# Fitting an antibody to a winged helix domain

How does an antibody grip a surface where acidic and basic side chains, a leucine and the backbone of a strand lie close together? Polar groups give up water when they are covered, so they need new partners, while nonpolar groups need a close fit. That is the problem posed by our target, a winged helix DNA-binding domain-containing protein from Actinomycetes.

Target: MNSTNRRHPRLDLNPAFTNPLRFSLMAALSGAESLTFKYARDFLDTTDSTLSKHISALEELGYVQVSKGFAGKFPQTSIKLSGAGKRAWRDHLDVLRAIAQSGPAPS

Starting antibody Fv: VH: EVTLKESGPALVKPTQTLTLTCTFSGFSEDDGFPVIGWIRQPPGKALEWLANIYLSDKKRYNPSLKNRLTISKDTSKNQVVLTMTNMDPVDTATYYCARSEGMAFDVWGQGTMVTVSS VL: DIQMTQSPSSLSASVGDRVTITCLASEDIIGRLAWYQQKPGKAPKLLIYAASRLESGVPSRFSGSGSGTDYTLTISSLQPEDFATYYCQQAYKFPLTFGGGTKVEIK

Computed backbone of the complex, before any changes:
Amino acid sequence: MNSTNRRHPRLDLNPAFTNPLRFSLMAALSGAESLTFKYARDFLDTTDSTLSKHISALEELGYVQVSKGFAGKFPQTSIKLSGAGKRAWRDHLDVLRAIAQSGPAPS
Amino acid sequence: EVTLKESGPALVKPTQTLTLTCTFSGFSEDDGFPVIGWIRQPPGKALEWLANIYLSDKKRYNPSLKNRLTISKDTSKNQVVLTMTNMDPVDTATYYCARSEGMAFDVWGQGTMVTVSS
Amino acid sequence: DIQMTQSPSSLSASVGDRVTITCLASEDIIGRLAWYQQKPGKAPKLLIYAASRLESGVPSRFSGSGSGTDYTLTISSLQPEDFATYYCQQAYKFPLTFGGGTKVEIK
């Protein structure tokens, strides 16, 4: 047990964002108001089934909101970050930055 | 600020259908529609998750309740409704609604005690 | 289903004691574990999420640790308001499941 209560910053990484495709999806959503499913699939070079699994996981965590509607007469699914998703993403990037800046002090 | 409150009957007879309503308020527009779950706790016993509902109208149910559960939402009233069919005395519990984040539950209602007896 | 085994089921402790509660998952839950405090007649209160992240407003004497299947809640110096029942919950797969609880009693 650490008597100083000090923790390495990696211990604060959000495990929901460690998968490379899910990480890339979060990054894409953070840069946009929303994305359509088709656009996100093509942008991330993935399949319907793989993207759907990651969106479902993020939705179940409360990090994305999934809206089903229409573009004209055609069904369209749109995805955007929730407030919780935006905060979780920002916190995760802060942890990555802290890891990148971490190192033992010169002795 | 963020609140949830359960409402419904305190007493239900065996075989009847229980209807519980969760009313929520204080959520910001940036947060969107909250992910709402239902959890119950029999007197002196552990917590049991029942169901979750999402903005997309996706629903997840505890499979141990064998299709006795139906969850729905009314976004215009900020309400989520749980129905549970064929109530039995073993279903006597305090029923909570709660906001889910990260699949944990960070904001809880006060709970409503439901007793099932003849 | 992921079974959560919590130990001990109860314990007696004095104010100022260090208290440790363990939670075992039947499979790897990759750090997706929450801890709740519940006082008689009250709703549960979230203390810890993601195994080690402290919920806003929770005193720093509460800490969480663990990985894989083994998780621990620690209260570094027990206070009078900490006498309660504590539950763990896996936040990894549906159905969401809770431990059986640990009642922390005075003396």
């Amino acid at each position: 047990m650490n008597s100083t209560n000090r923790r390495h910053p990696r211990l604060d990484l959000n495990p929901a964002f460690t998968n490379p495709l899910r990480f890339s999806l979060m990054a894409a959503l953070s840069g946009a108001e929303s994305l359509t499913f088709k656009y996100a699939r093509d942008f991330l070079d993935t399949t319907d089934s793989t993207l759907s699994k990651h969106i479902s996981a993020l939705e179940e965590l409360g990090y994305v909101q999934v809206s089903k509607g229409f573009a004209g007469k055609f069904p369209q699914t749109s995805i955007k970050l929730s407030g919780a998703g935006k905060r979780a993403w920002r916190d995760h990037l802060d942890v990555l930055r802290a890891i990148a800046q971490s190192g033992p002090a010169p002795s | 600020e963020v609140t949830l409150k359960e409402s419904g009957p305190a007493l239900v007879k065996p075989t009847q259908t229980l209807t519980l309503t969760c009313t929520f308020s204080g959520f910001s527009e940036d947060d969107g529609f909250p992910v709402i779950g239902w959890i119950r706790q029999p007197p002196g016993k552990a917590l049991e998750w029942l169901a979750n509902i999402y903005l997309s109208d996706k629903k997840r149910y505890n499979p141990s309740l064998k299709n006795r559960l139906t969850i729905s939402k009314d976004t215009s009233k900020n309400q989520v409704v749980l129905t549970m069919t064929n109530m039995d005395p073993v279903d006597t519990a305090t029923y909570y609604c709660a906001r889910s984040e990260g699949m944990a539950f960070d904001v809880w209602g006060q709970g409503t005690m439901v007793t099932v007896s003849s | 289903d992921i079974q959560m085994t919590q130990s001990p089921s109860s314990l007696s402790a004095s104010v100022g004691d260090r208290v440790t509660i363990t939670c075992l998952a039947s499979e790897d839950i990759i750090g997706r574990l929450a801890w709740y405090q519940q006082k008689p007649g009250k709703a549960p209160k979230l203390l810890i999420y993601a195994a080690s992240r402290l919920e806003s407003g929770v005193p720093s004497r509460f800490s969480g640790s663990g990985s894989g299947t083994d998780y621990t809640l620690t209260i570094s110096s027990l206070q009078p308001e900490d006498f309660a029942t504590y539950y763990c919950q896996q936040a990894y797969k549906f159905p969401l499941t809770f431990g059986g609880g640990t009642k922390v009693e005075i003396k």

Every structure and outcome here is a computed prediction, plausible but untested by experiment.

Binder residues are marked VH or VL, and numbering runs sequentially along each chain rather than by an antibody scheme. At the start, CDR-H1 meets target Q65, CDR-H2 faces target E59 and E60, and CDR-H3 lies against target L61 and A84.

## 1. VH M103->W

Is binding impaired by VH M103->W? Yes, it is predicted to weaken, so the starting design remains the running best.

In CDR-H3, both side chains rest against target E60 and L61. Tryptophan adds a hydrogen bond to the E60 backbone, as does VH Y54, and VL R32 engages target P15. These gains leave the setback unexplained.

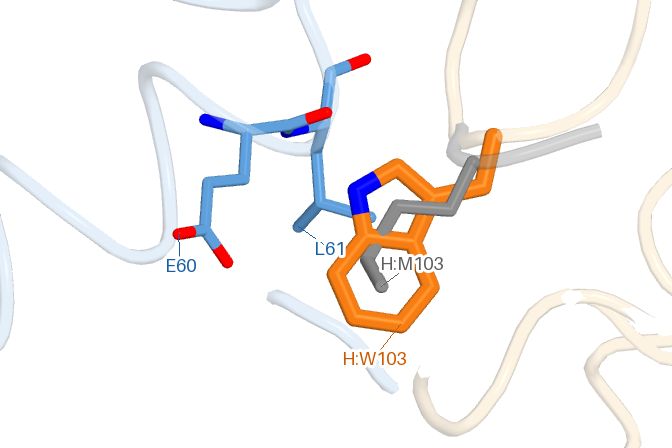
VH M103->W beside target E60 and L61, with the old side chain gray, the new one orange and target residues blue. Here and below, any dashes link polar atoms that lie close in one sampled model; the text goes by what most predictions agree on, which may be fewer bonds.

## 2. VL S52->Y

How does VL S52->Y compare with the running best? It probably outperforms it, and the edit is kept.

This CDR-L2 serine only grazes target R7, and the larger tyrosine only grazes target L11. Meanwhile, VH M103 loses its packing against target E60. The contacts offer no clear reason for the gain.

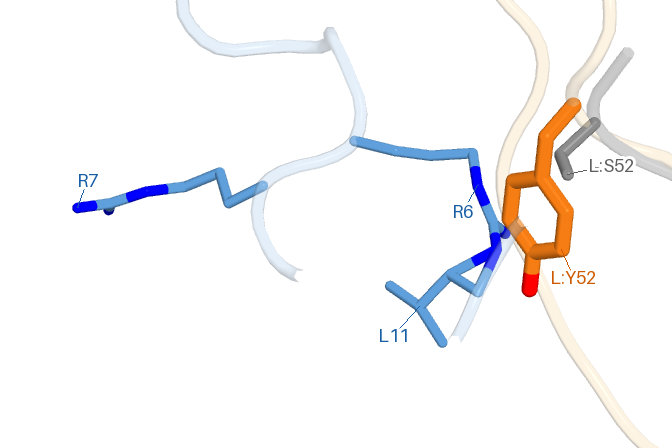
VL S52->Y near target R6, R7 and L11.

## 3. VH G32->V

Is binding worse or better with VH G32->V? Better, by prediction, so valine is carried forward.

In CDR-H1, glycine's faint contact with target Q65 becomes a hydrogen bond from valine's backbone. VH D30 trades a backbone bond with target G83 for one with K80 and settles against G83 and K86, while VH D31 loses its salt bridge to target R87. Valine restricts backbone motion and may steady this arrangement.

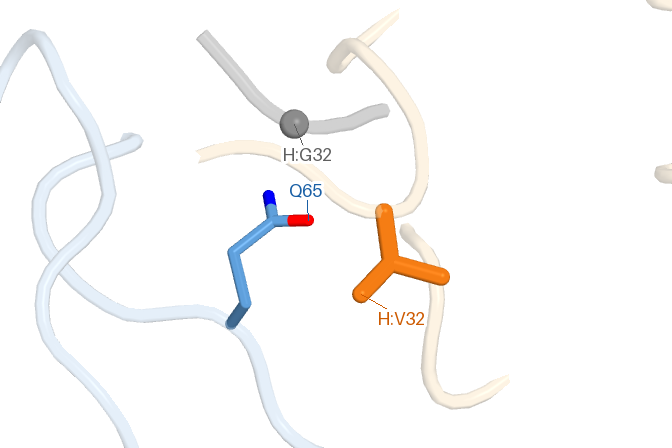
VH G32->V beside target Q65.

## 4. VH Y54->Q

Does VH Y54->Q impair binding? Yes, severely in the prediction, and tyrosine stays.

This CDR-H2 ring lies against target E59 and E60. With glutamine, no reliable bound arrangement emerges, which suggests that a flexible amide cannot replace the ring's broad surface.

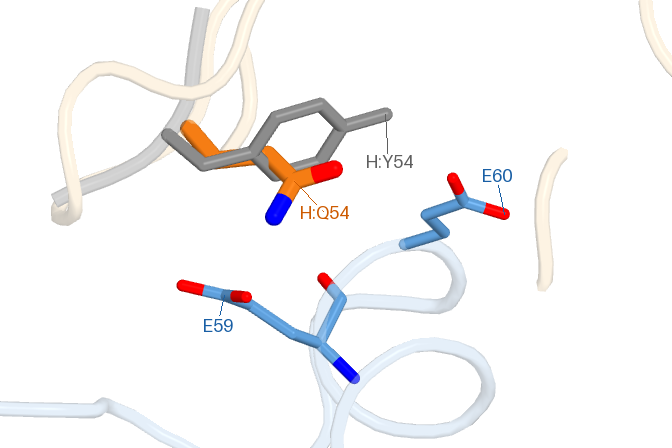
VH Y54->Q with target E59 and E60.

## 5. VH E101->N

How does VH E101->N fare against the running best? It probably falls far short, and is dropped.

The CDR-H3 glutamate touches target A84 and forms a salt bridge with R87. Asparagine is shorter and neutral, so it cannot form that bridge. This may explain the loss, though the variant's placement is too uncertain to interpret.

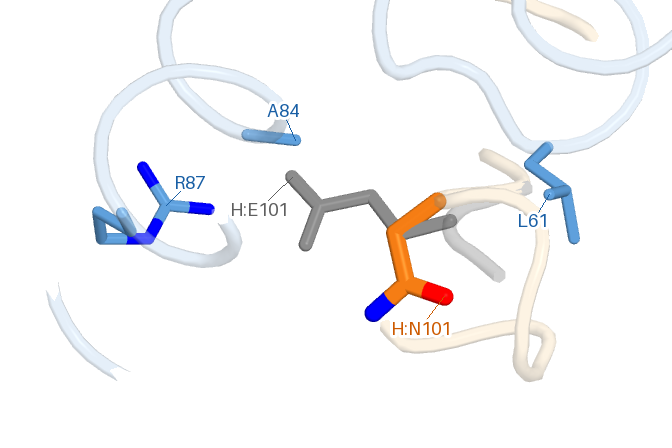
VH E101->N laid onto the earlier design's pose, with target L61, A84 and R87.

## 6. VL R32->Q

Is binding weaker or stronger with VL R32->Q? It is predicted to be stronger, and glutamine joins the running best.

In CDR-L1, arginine brushes target P15, A16 and L61, whereas glutamine brushes only P15. Elsewhere, VL Y52 gains a hydrogen bond to the backbone of target L11. A smaller, neutral residue may sit more easily beside this nonpolar patch.

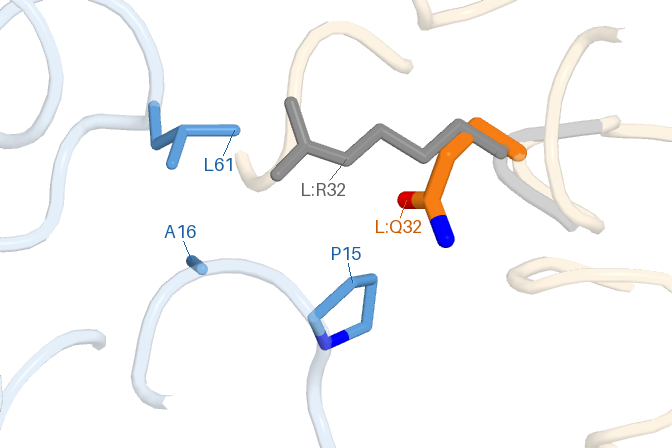
VL R32->Q near target P15, A16 and L61.

## 7. VH S56->K

Does binding suffer with VH S56->K? Yes, the predicted loss is large, so serine remains.

This CDR-H2 serine hydrogen-bonds to target E59 and nestles against V66, pairing backbone with backbone. Lysine might seem a natural partner for the glutamate, yet it yields no dependable complex. Its long side chain probably cannot fit where the chains approach so closely.

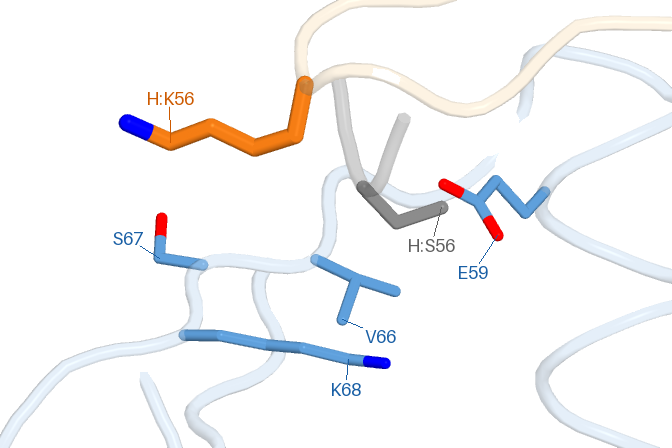
VH S56->K with target E59, V66, S67 and K68.

## 8. VH L55->I

How does VH L55->I measure up to the running best? It probably does far worse, and is set aside.

Leucine in CDR-H2 covers target Q65 and V66, but isoleucine keeps only Q65. Backbone bonds from VH D30 and V32 to target K80 and Q65 also disappear, and VH R99 approaches the like-charged target R87. Branching nearer the backbone may spoil the fit against the strand.

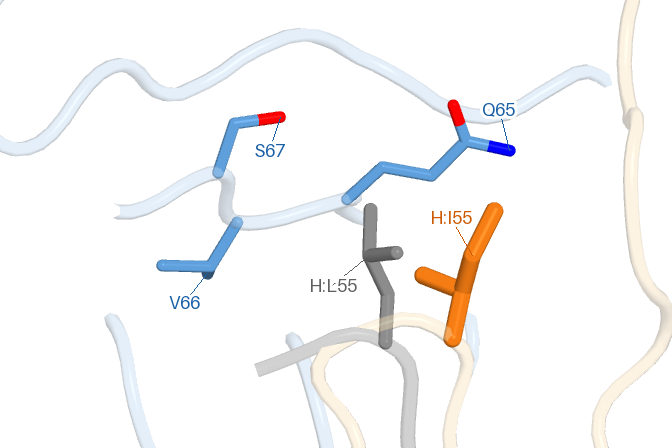
VH L55->I beside target Q65, V66 and S67.

## 9. VH Y54->L

Is binding worse or better with VH Y54->L? Far worse, as modelled, so tyrosine is retained.

Leucine still lies against target E59 and E60, but VH L55 loses its packing with target V66, and VH D30 with target G83 and K86. Together with step 4, this suggests that the aromatic ring helps seat the wider interface.

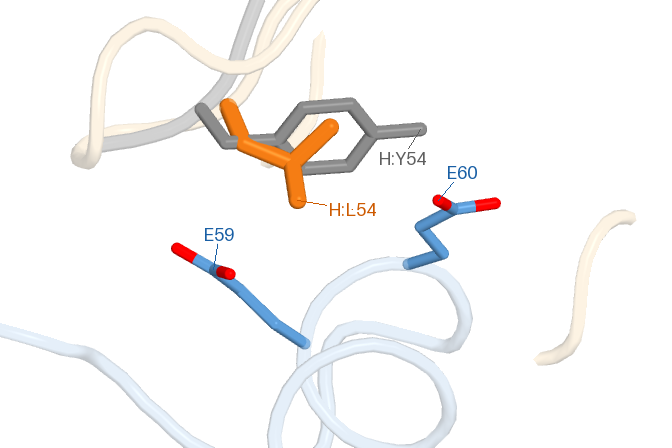
VH Y54->L with target E59 and E60.

## 10. VH E101->D

Is binding impaired by VH E101->D? Yes, it is expected to fall sharply, and glutamate stays.

Aspartate preserves the salt bridge to target R87 but gives up the packing against A84, while VH R99 comes near R87's positive charge. Charge alone appears insufficient. Both asparagine and aspartate are a carbon shorter than glutamate, so reach probably matters.

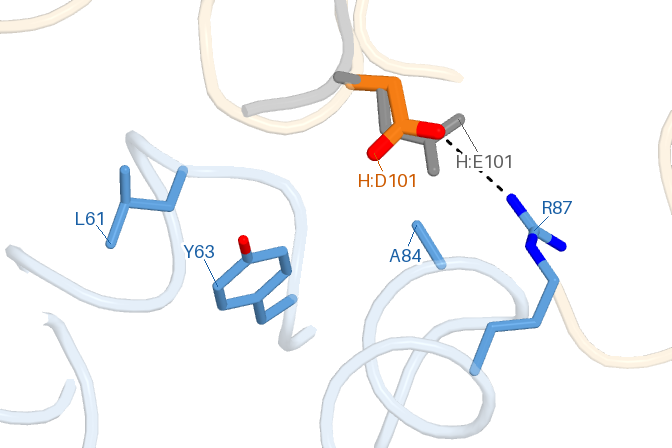
VH E101->D with target L61, Y63, A84 and R87.

## 11. VH F33->W

Where does VH F33->W stand against the running best? Probably far below it, so the edit is discarded.

Either residue bonds to target Q65 through the CDR-H1 backbone, but with tryptophan, VH K58 loses its salt bridge to target E59. The larger ring may disturb the neighboring loop.

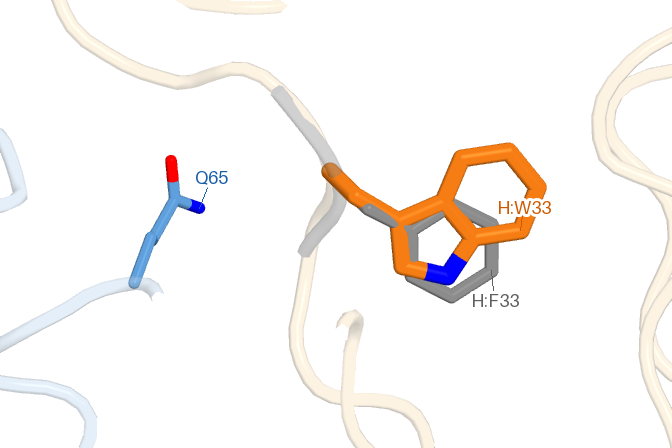
VH F33->W beside target Q65.

## 12. VH G102->I

Does VH G102->I help or hurt binding? It is predicted to hurt greatly, and glycine remains.

Isoleucine keeps glycine's backbone bond to target L61 and adds packing against Y63, but VL Y52 loses its bond to target L11. Added bulk in CDR-H3 may shift the fit, or the loop may need glycine's flexibility.

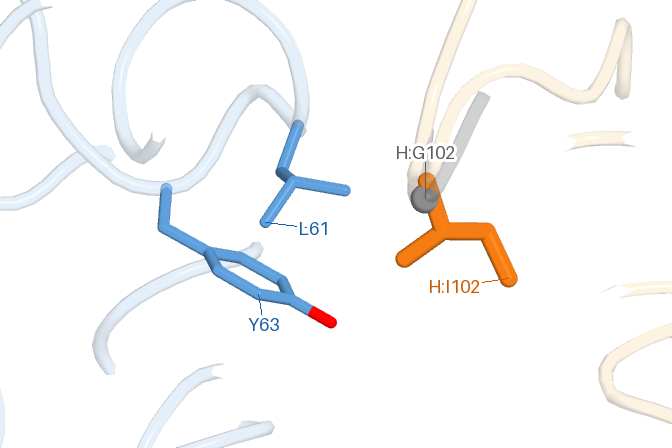
VH G102->I with target L61 and Y63.

## 13. VH M103->A

Does VH M103->A weaken binding? Yes, by a large computed margin, so methionine is kept.

Methionine presses against target L61, whereas alanine scarcely reaches E60 or L61. The bond from VL Y52 to target L11 also goes. Since tryptophan fell short too, this spot seems to prefer a flexible, nonpolar side chain of intermediate size.

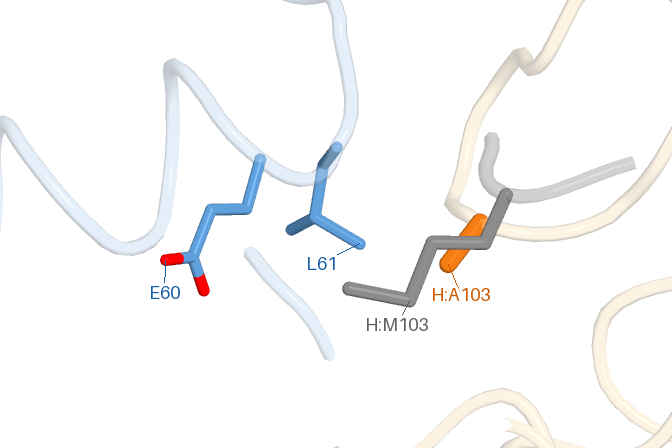
VH M103->A beside target E60 and L61.

## 14. VH L55->Q

How does VH L55->Q compare with the running best? It probably underperforms badly, and is not adopted.

Glutamine exchanges leucine's packing against target Q65 and V66 for a hydrogen bond to the V66 backbone. VH D30 also loses contacts with target K80, G83 and K86. A polar bond apparently cannot replace leucine's fit.

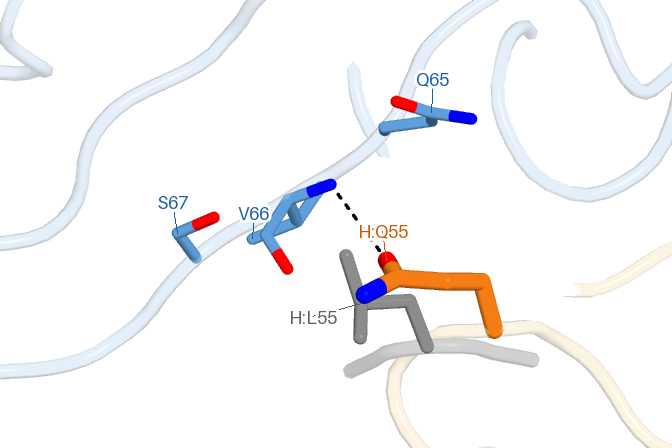
VH L55->Q with target Q65, V66 and S67.

## 15. VH F33->I

Is binding better or worse with VH F33->I? Much worse, by prediction, so phenylalanine stays.

The backbone bond to target Q65 vanishes, leaving isoleucine without a lasting target contact, and VH D30 loses contacts with target K80, G83 and K86. Taken with step 11, this suggests that phenylalanine's particular shape supports the binding loops.

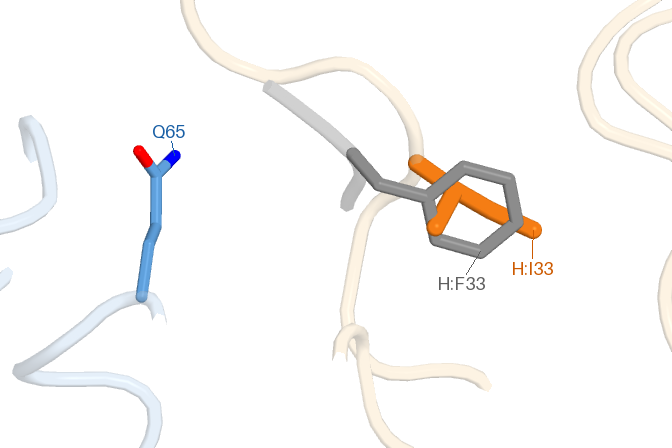
VH F33->I near target Q65.

## 16. VH L55->R

Is binding harmed by VH L55->R? Yes, the modelled loss is large, and the running best is unchanged.

Arginine still touches target Q65 and hydrogen-bonds to S67, but abandons the packing against V66, and VH V32 loses its bond to target Q65. All three replacements for leucine lose V66 packing and loosen CDR-H1. Each also gains a salt bridge from VL R53 to target D91, apparently too little to compensate.

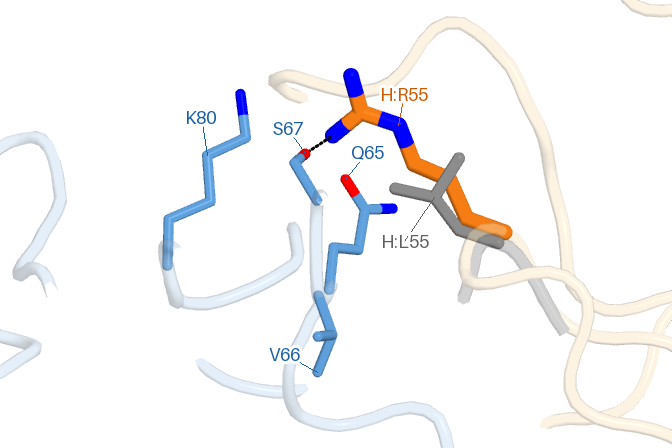
VH L55->R with target Q65, V66, S67 and K80.

## What does this target want from a binder?

The overall best design carries VL S52->Y, VH G32->V and VL R32->Q. It is predicted to bind far better than the start, with a confidently modelled interface.

Final design: VH: EVTLKESGPALVKPTQTLTLTCTFSGFSEDDVFPVIGWIRQPPGKALEWLANIYLSDKKRYNPSLKNRLTISKDTSKNQVVLTMTNMDPVDTATYYCARSEGMAFDVWGQGTMVTVSS VL: DIQMTQSPSSLSASVGDRVTITCLASEDIIGQLAWYQQKPGKAPKLLIYAAYRLESGVPSRFSGSGSGTDYTLTISSLQPEDFATYYCQQAYKFPLTFGGGTKVEIK

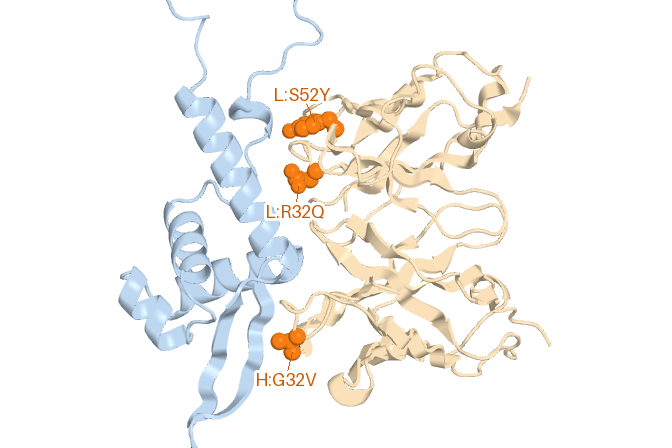
The final complex, with the target pale blue, the binder pale orange and side chains that differ from the start as orange spheres.

Along the target's strand at Q65 and V66, the predictions favor backbone hydrogen bonds and closely fitted shapes: VH V32, F33, L55 and the small S56. At target E59 and E60, they favor aromatic VH Y54, accompanied by the basic VH K58 and R60, which were never varied. In CDR-H3, they favor the long acid VH E101 for target A84 and R87, with tiny VH G102 and flexible VH M103 at target L61.

The predicted gains come where the original residue makes little contact. There they favor valine in CDR-H1, neutral VL Q32 and aromatic VL Y52, which in the final model reaches target R7, L11 and D12. They argue against shortening, enlarging or rebranching the well-seated VH residues, even when an edit looks conservative or adds a hydrogen bond.